Designing a minibinder against a Streptomycetaceae repressor-domain protein

A leucine in a loop, set among charged neighbours, marked the binding site on this target, a bacteriophage CI repressor N-terminal domain-containing protein from Streptomycetaceae. All structures and binding effects described here came from computer prediction, and none from laboratory measurement.

Target sequence: MNEPTNQPDPEATWVRRGDVLHWYRQYGPWTVTAESPVHAPFDGPSVLHIQLGISGTDPDERVTQLVDEATETDGIPASLLRQIPLAEMKGQARAALAQQEDRMFNQPYPVPKRCLSELDYVLLVAELARMRATGTTAPQGELASHLGIGKATMSERVKRATELGLWDGRQLTEQARTVLNQWHNEERGN

Starting binder: MTPQEIVDKMRNTPLTSEELNTLLEELAFLAQKGGLAKDPEVKALMDEANRLADEAEAAEEAAQ

Here is the predicted structure of the unmutated complex.
């Protein structure tokens, strides 16, 4: 039994924000970030950013000491560039995107009979998005039939999800994605 | 309708379990939209509304 060391899962170092995948890692006193478009025409990140300093809101005292020491150096060391895993990033970004999309679309969501909480609305619109992504031509009508509710009731629930900031008419909002990701971690695990 | 008015209607009007569940869902939406989901008074109203809807459903099932 190993306690978490507050390290990110290597396969989960890429985080999607809109149409861009973001990668982050701290290398001693250096913060390294990368960006890759979700629909990239190239293999690999389109942006690599290296900055002296600490990323985060609660930095390790050891890293702070390293930053202070690094201010007396000749800038970004060549050894840092060799440590950045550019070749692995290509595969990792694609794997992370595929895993995230597979996780969202590989199983039906347990849509509740009634929407009584924020999570209930999130599960509803997540299932609509999954059904659309997997080829269902009339997701709202089909889901309503499955739940035993009328089309007007379904439409009102979707409207309410929009009013709650969980749905933008086409896809889940960032607020809804945060709730859904937490649900995946708690209910389905890795 | 306010959350209290919804619960008062659920208590005082002869409604089916389906109608009670519709009002329950409206109450829950108003609570979420107003940012009141954790307000103790609103939570108490939600608890009562759930109980009323559950009781009606159970009574209807027993009568079948």
């Amino acid at each position: 039994m190993n306690e978490p060391t507050n390290q990110p899962d290597p396969e989960a170092t890429w985080v999607r924000r809109g149409d861009v995948l973001h990668w982050y890692r701290q290398y001693g006193p250096w913060t390294v970030t990368a960006e890759s478009p979700v629909h990239a025409p190239f293999d690999g990140p389109s942006v690599l950013h290296i900055q002296l300093g600490i990323s985060g809101t609660d930095p390790d005292e050891r890293v702070t000491q390293l930053v202070d020491e690094a201010t007396e150096t000749d800038g970004i060391p060549a050894s840092l560039l060799r440590q950045i895993p550019l070749a692995e990033m290509k595969g990792q970004a694609r794997a992370a995107l595929a895993q995230q999309e597979d996780r969202m679309f590989n199983q039906p969501y347990p849509v509740p009979k009634r929407c009584l909480s924020e999570l209930d609305y999130v599960l509803l619109v997540a299932e609509l998005a999954r059904m659309r992504a997997t080829g269902t031509t009339a997701p709202q009508g089909e889901l309503a039939s499955h739940l035993g509710i009328g089309k007007a009731t379904m439409s009102e629930r979707v409207k309410r999800a929009t009013e709650l900031g969980l749905w933008d008419g086409r896809q889940l909002t960032e607020q809804a994605r945060t709730v859904l990701n937490q649900w995946h971690n708690e209910e389905r695990g890795n | 309708m306010t959350p209290q008015e919804i619960v008062d209607k659920m208590r005082n009007t002869p409604l089916t379990s389906e109608e009670l569940n519709t009002l329950l869902e409206e109450l829950a939406f108003l609570a979420q939209k107003g940012g009141l989901a954790k307000d103790p008074e609103v939570k108490a109203l939600m608890d009562e509304a759930n109980r009323l809807a559950d009781e009606a459903e159970a009574a209807e099932e027993a009568a079948q």

That leucine was Leu116, sharing its loop with Arg114, Cys115 and Ser117. Nearby helices supplied Glu118, Tyr121, Arg157, Arg160, Glu163 and Leu164. The 64-residue binder initially met them with its second helix. Residues numbered above 100 belong to the target, and all others to the binder. Each variant was compared with the parent, the best design so far.

(1) Ala28→Ile and Phe29→Leu altered neighbours on helix 2. The alanine had rested against Leu116, and the phenylalanine against Arg160, Glu163 and Leu164. Predicted affinity fell sharply, and no reliable binding arrangement emerged. Crowding at 28, loss of the ring at 29, or both could have been responsible.

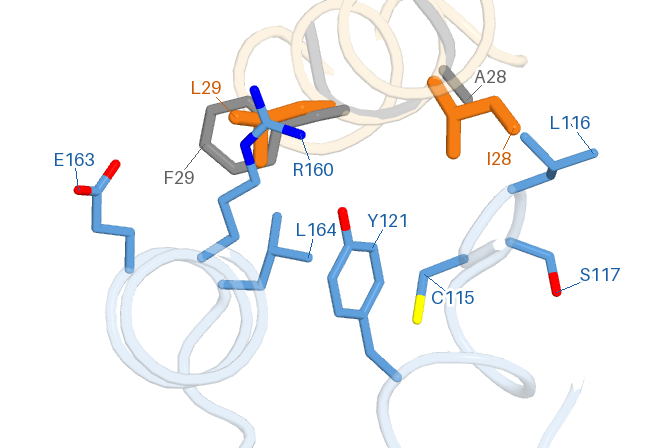
Ala28→Ile and Phe29→Leu overlaid on the parent's pose near Leu116, Arg160, Glu163 and Leu164, with old side chains gray, new ones orange and target residues blue. The close-ups each come from a single predicted structure, whose polar contacts are dashed; the description keeps to bonds found in a majority of the models.

(2) Glu25→Ala was paired with Ala28→Pro, beside Leu116. Glu25 had formed a salt bridge with Arg157, hydrogen-bonded to the Cys115 backbone and touched Cys115 and Leu116. A large fall in predicted affinity followed, leaving the binder's placement uncertain. Alanine cannot supply those polar bonds, and proline disrupts helices, so either swap was suspect.

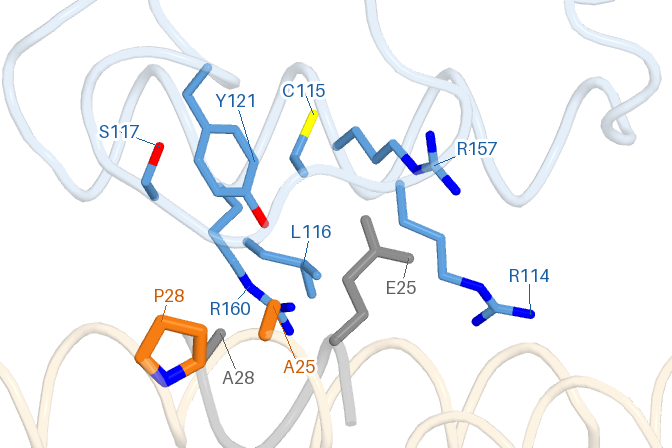
Glu25→Ala and Ala28→Pro near Cys115, Leu116 and Arg157.

(3) Phe29→Met alone replaced the ring lying against Arg160, Glu163 and Leu164. Predicted affinity fell steeply, with no dependable complex. Methionine is also hydrophobic, so the patch probably needed something more, such as a broad, rigid aromatic face.

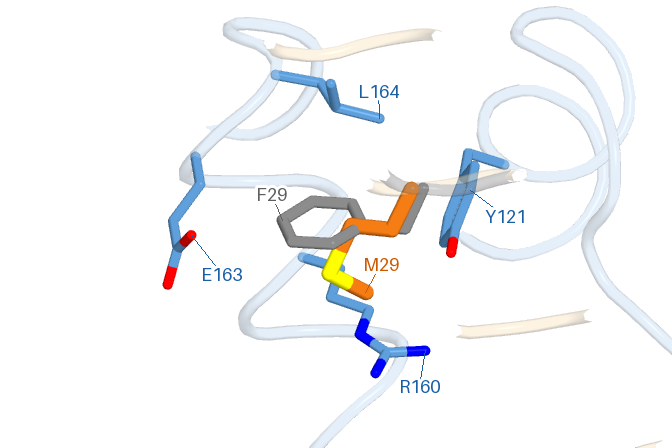
Phe29→Met overlaid on the parent's pose near Arg160, Glu163 and Leu164.

(4) Gln32→Asp changed a residue that only grazed Leu116, Ser117, Glu118 and Leu164. Predicted affinity fell a long way, and the binder found no convincing position. A negative charge may have been unwelcome between Glu118 and the leucines.

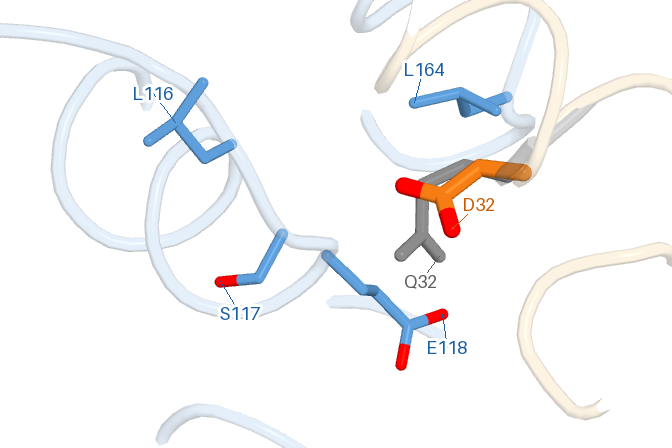
Gln32→Asp near Leu116, Ser117, Glu118 and Leu164.

(5) Glu25→Ser shortened the side chain linking the binder to Cys115, Leu116 and Arg157. The fall in predicted affinity was large, and the docking was unreliable. Serine remained polar but presumably lacked the reach and charge to engage Arg157.

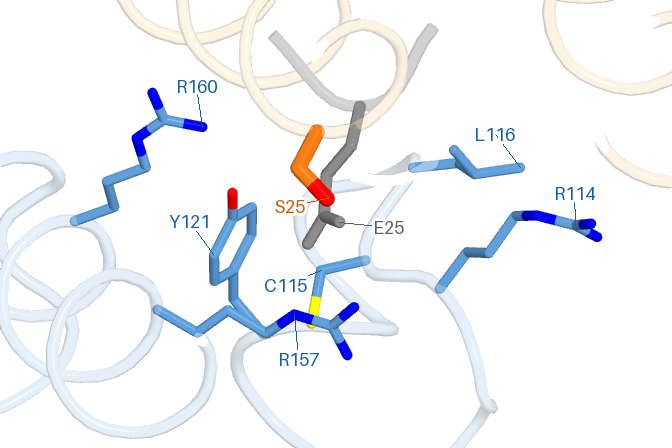
Glu25→Ser near Cys115, Leu116 and Arg157.

(6) Glu18→Pro and Leu24→Gln changed helix 2 residues that had brushed Arg114 and leaned on Leu116, respectively. Predicted affinity fell heavily, without a trustworthy pose. Glutamine may have covered Leu116 poorly, though the proline could also have disturbed the helix.

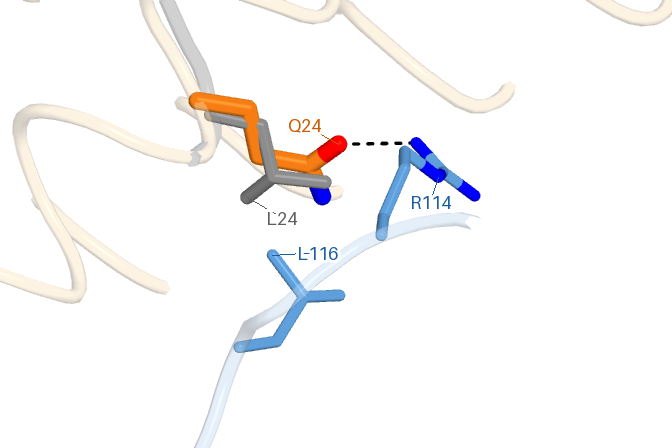
Leu24→Gln near Arg114 and Leu116.

(7) Glu25→Leu put a similarly sized hydrocarbon where the acid had bonded to Arg157 and Cys115. Predicted affinity fell markedly, and the complex was poorly defined. Together with the serine result, this suggested that neither bulk nor polarity could replace the carboxylate.

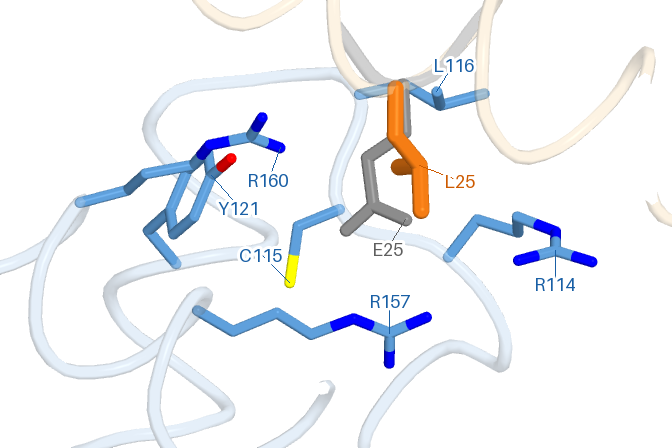
Glu25→Leu overlaid on the parent's pose near Cys115, Leu116 and Arg157.

(8) Leu20→Lys on helix 2 and Met46→Ile on helix 3 involved residues with no consistent target contact. Predicted affinity rose, and this variant became the parent. Neither new residue engaged the target, but Leu24 gained contact with Arg114, Gln32 settled against Glu118, and Asn50 hydrogen-bonded to Arg114. Asn21 stopped packing against Arg114, and Glu25 lost its bond to Cys115. The helices may have shifted, though the contacts did not reveal how either swap helped.

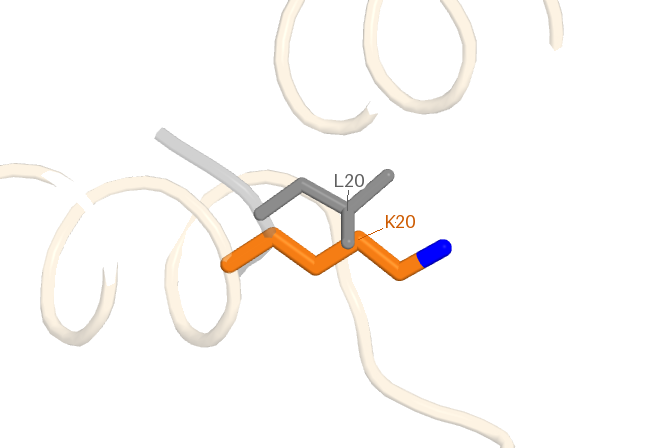
Leu20→Lys, with no target residue close enough to be drawn.

(9) Lys33→Phe replaced the salt-bridge partner of Glu163, while Ala53→Phe enlarged a helix 3 residue just within reach of Arg114. Predicted affinity fell far below the parent's, and no credible pose remained. The missing charge pair and the added bulk were both plausible causes.

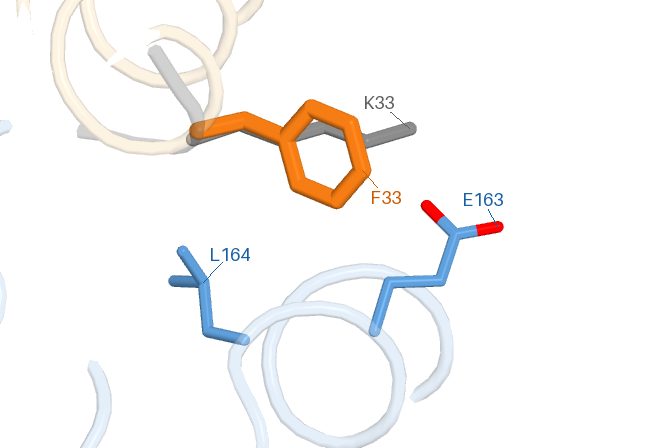
Lys33→Phe near Glu163 and Leu164.

(10) Ala28→Val added branching against Leu116, and Glu57→Tyr removed a helix 3 acid paired with Arg114. Predicted affinity fell substantially, with the binder's position unresolved. Crowding and the lost salt bridge could not be told apart as explanations.

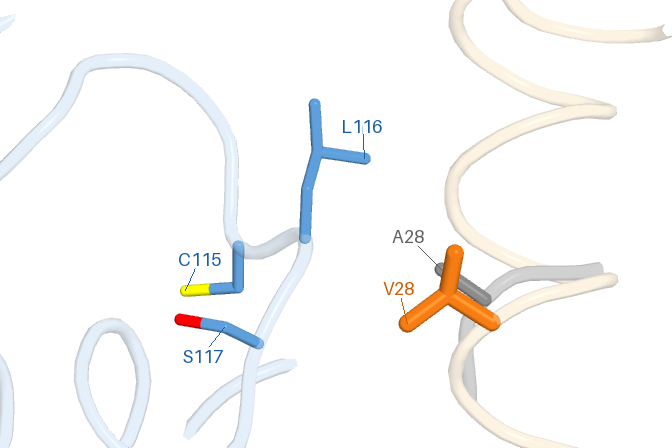
Ala28→Val near Cys115, Leu116 and Ser117.

(11) Thr16→Asn changed a loop residue with no regular target contact, and Asn50→Met replaced a hydrogen-bond partner of Arg114. Predicted affinity rose, and both swaps were carried forward. Met50 now lay against Leu116, while Asn16 stayed clear of the target. Extra hydrophobic cover for the leucine was the likelier reason, although neither swap was tested alone.

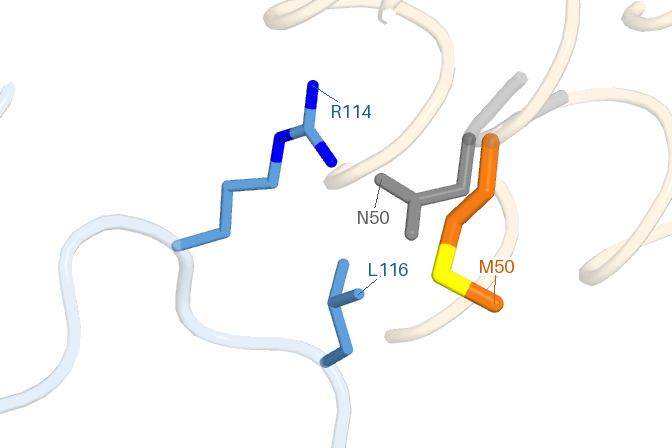
Asn50→Met near Arg114 and Leu116.

(12) Gln32→Ile changed a side chain that by now rested on Glu118 and Leu164. With this single swap, predicted affinity rose, giving a new parent. Isoleucine kept both contacts and added Ser117 and Tyr121. A branched hydrocarbon apparently filled the space between tyrosine and leucine better than an amide, without the charge that aspartate had brought.

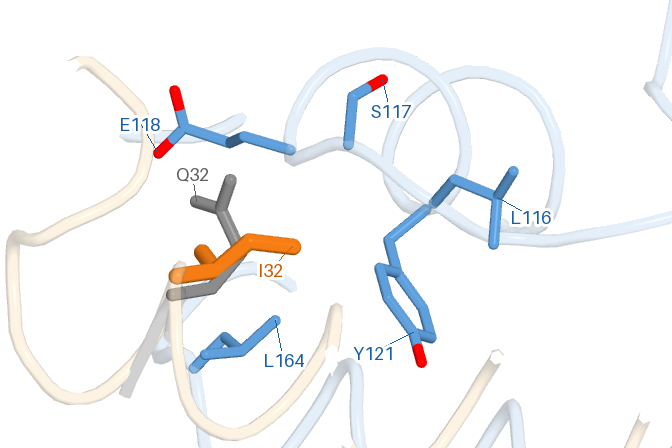
Gln32→Ile near Ser117, Glu118, Tyr121 and Leu164.

(13) Ala28→Ile, this time alone, enlarged the small residue facing Leu116. Predicted affinity fell sharply. Isoleucine still touched Leu116, but Met50 lost that contact, and both Leu24 and Glu57 parted from Arg114. The extra bulk probably wedged the partners apart, consistent with the earlier variants at this position.

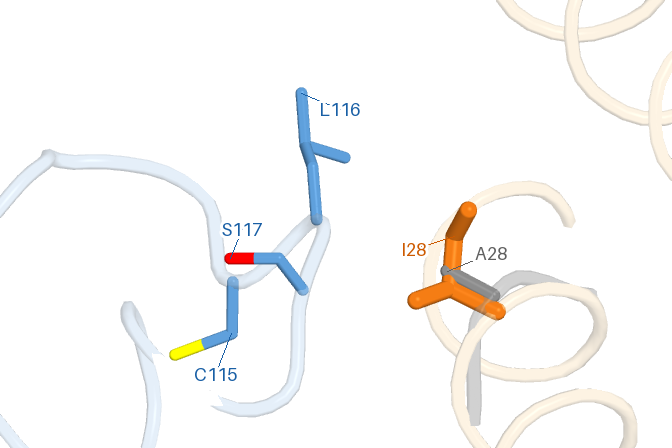
Ala28→Ile near Cys115, Leu116 and Ser117.

(14) Phe29→Glu replaced the ring on Arg160, Glu163 and Leu164, and Asp54→Ser removed a salt bridge from helix 3 to Arg114. There was a steep fall in predicted affinity and no reliable docking. Losing the ring may have sufficed, as it had with methionine, but the missing aspartate could have contributed.

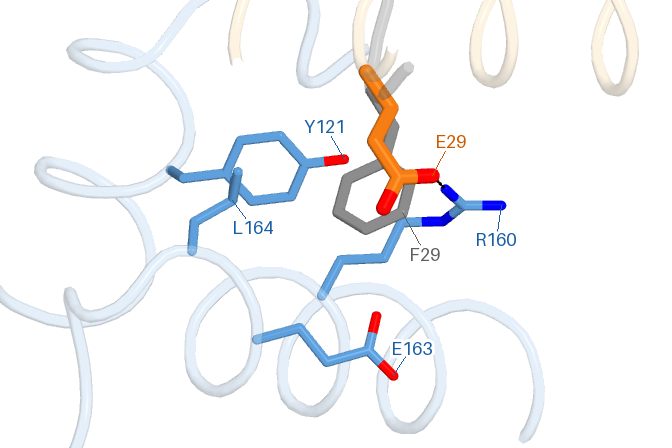
Phe29→Glu near Arg160, Glu163 and Leu164.

(15) Leu24→Ser and Glu25→Asp shortened two neighbours. The leucine had covered Arg114 and Leu116, while the glutamate had touched Arg114 and paired with Arg157. Predicted affinity fell greatly. Asp25 kept the salt bridge but no longer packed against Arg114, and Ser24 made no lasting contact. Preserving the charge evidently could not make up for the lost packing.

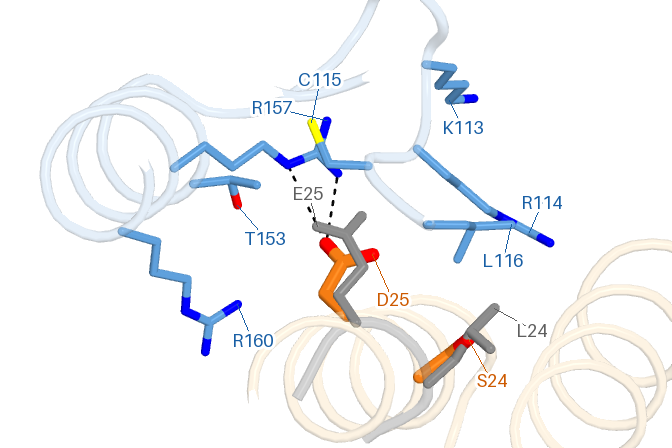
Leu24→Ser and Glu25→Asp near Arg114, Leu116 and Arg157.

(16) Ile32→Ser trimmed the residue touching Ser117, Glu118, Tyr121 and Leu164, while Glu57→Arg reversed a charge paired with Arg114. Predicted affinity fell, though less severely than in the previous variant. Ser32 reached only Leu164, and Arg57 placed a positive charge beside Arg114. Thinner packing and repulsion probably both played a part.

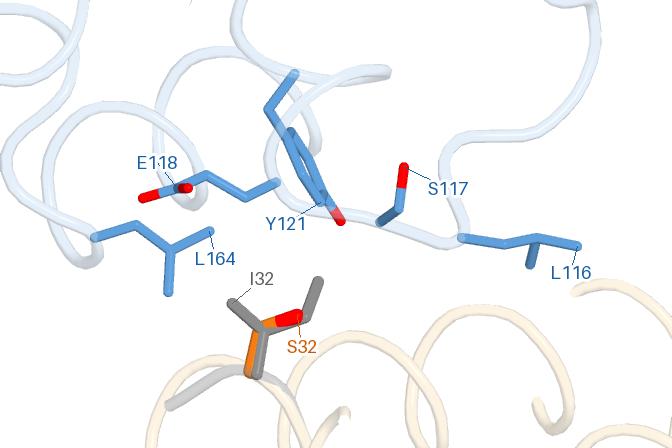
Ile32→Ser near Leu116, Ser117, Glu118, Tyr121 and Leu164.

(17) Met50→Phe and Ala53→Phe put rings on helix 3, where methionine had met Leu116 and alanine had skimmed Arg114. Predicted affinity fell by a wide margin. The rings packed against those same residues, and Lys33 gained contact with Leu164, but Arg114 lost Leu24 and its salt bridges to Asp54 and Glu57. The added bulk seemed to displace the arginine from its partners.

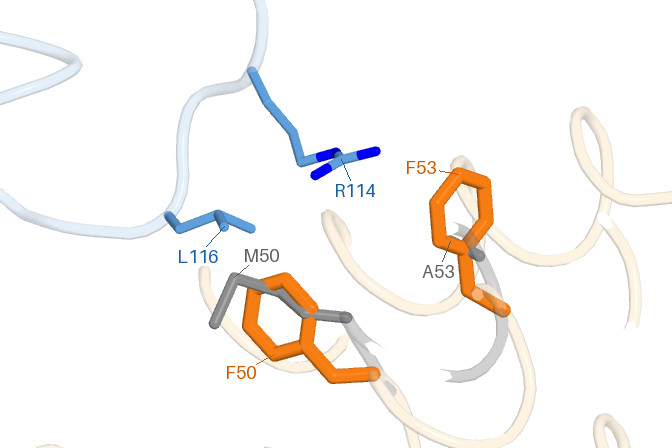
Met50→Phe and Ala53→Phe near Arg114 and Leu116.

The best design was variant 12, carrying Thr16→Asn, Leu20→Lys, Gln32→Ile, Met46→Ile and Asn50→Met. Its predicted affinity stood far above that of the starting binder, and its interface was modelled with confidence.

Final binder: MTPQEIVDKMRNTPLNSEEKNTLLEELAFLAIKGGLAKDPEVKALIDEAMRLADEAEAAEEAAQ

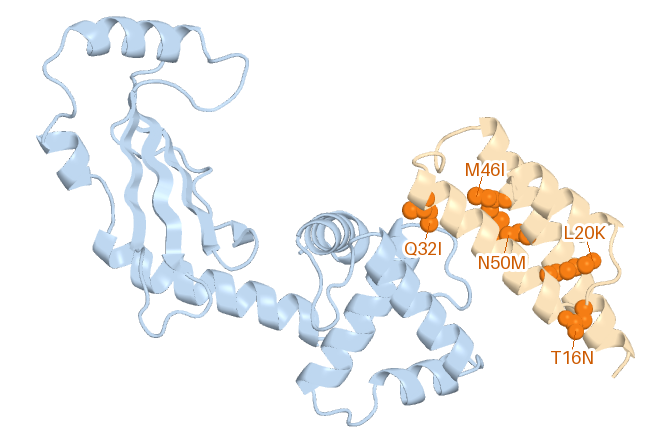
The whole final complex, with the target pale blue, the binder pale orange and side chains that differ from the start as orange spheres.

For this target, the predictions favored close hydrophobic packing bordered by complementary charges. Leu116 was best covered by Leu24, a small Ala28 and a flexible Met50. The neighbouring patch suited an aromatic Phe29 against Arg160, Glu163 and Leu164, and a branched, nonpolar Ile32 reaching Tyr121. Glu25 supplied the acid for Arg157, and Lys33 the base for Glu163. Arg114 took a hydrogen bond from Asn21 and salt bridges from Asp54 and Glu57.

Single swaps argued most clearly against enlarging Ala28, giving up the ring at 29, neutralizing Glu25 or placing an acid at 32. Paired swaps argued more tentatively against polar residues at 24, prolines in helix 2, rings at 50 and 53, and removing or reversing the charges at 33, 54 and 57.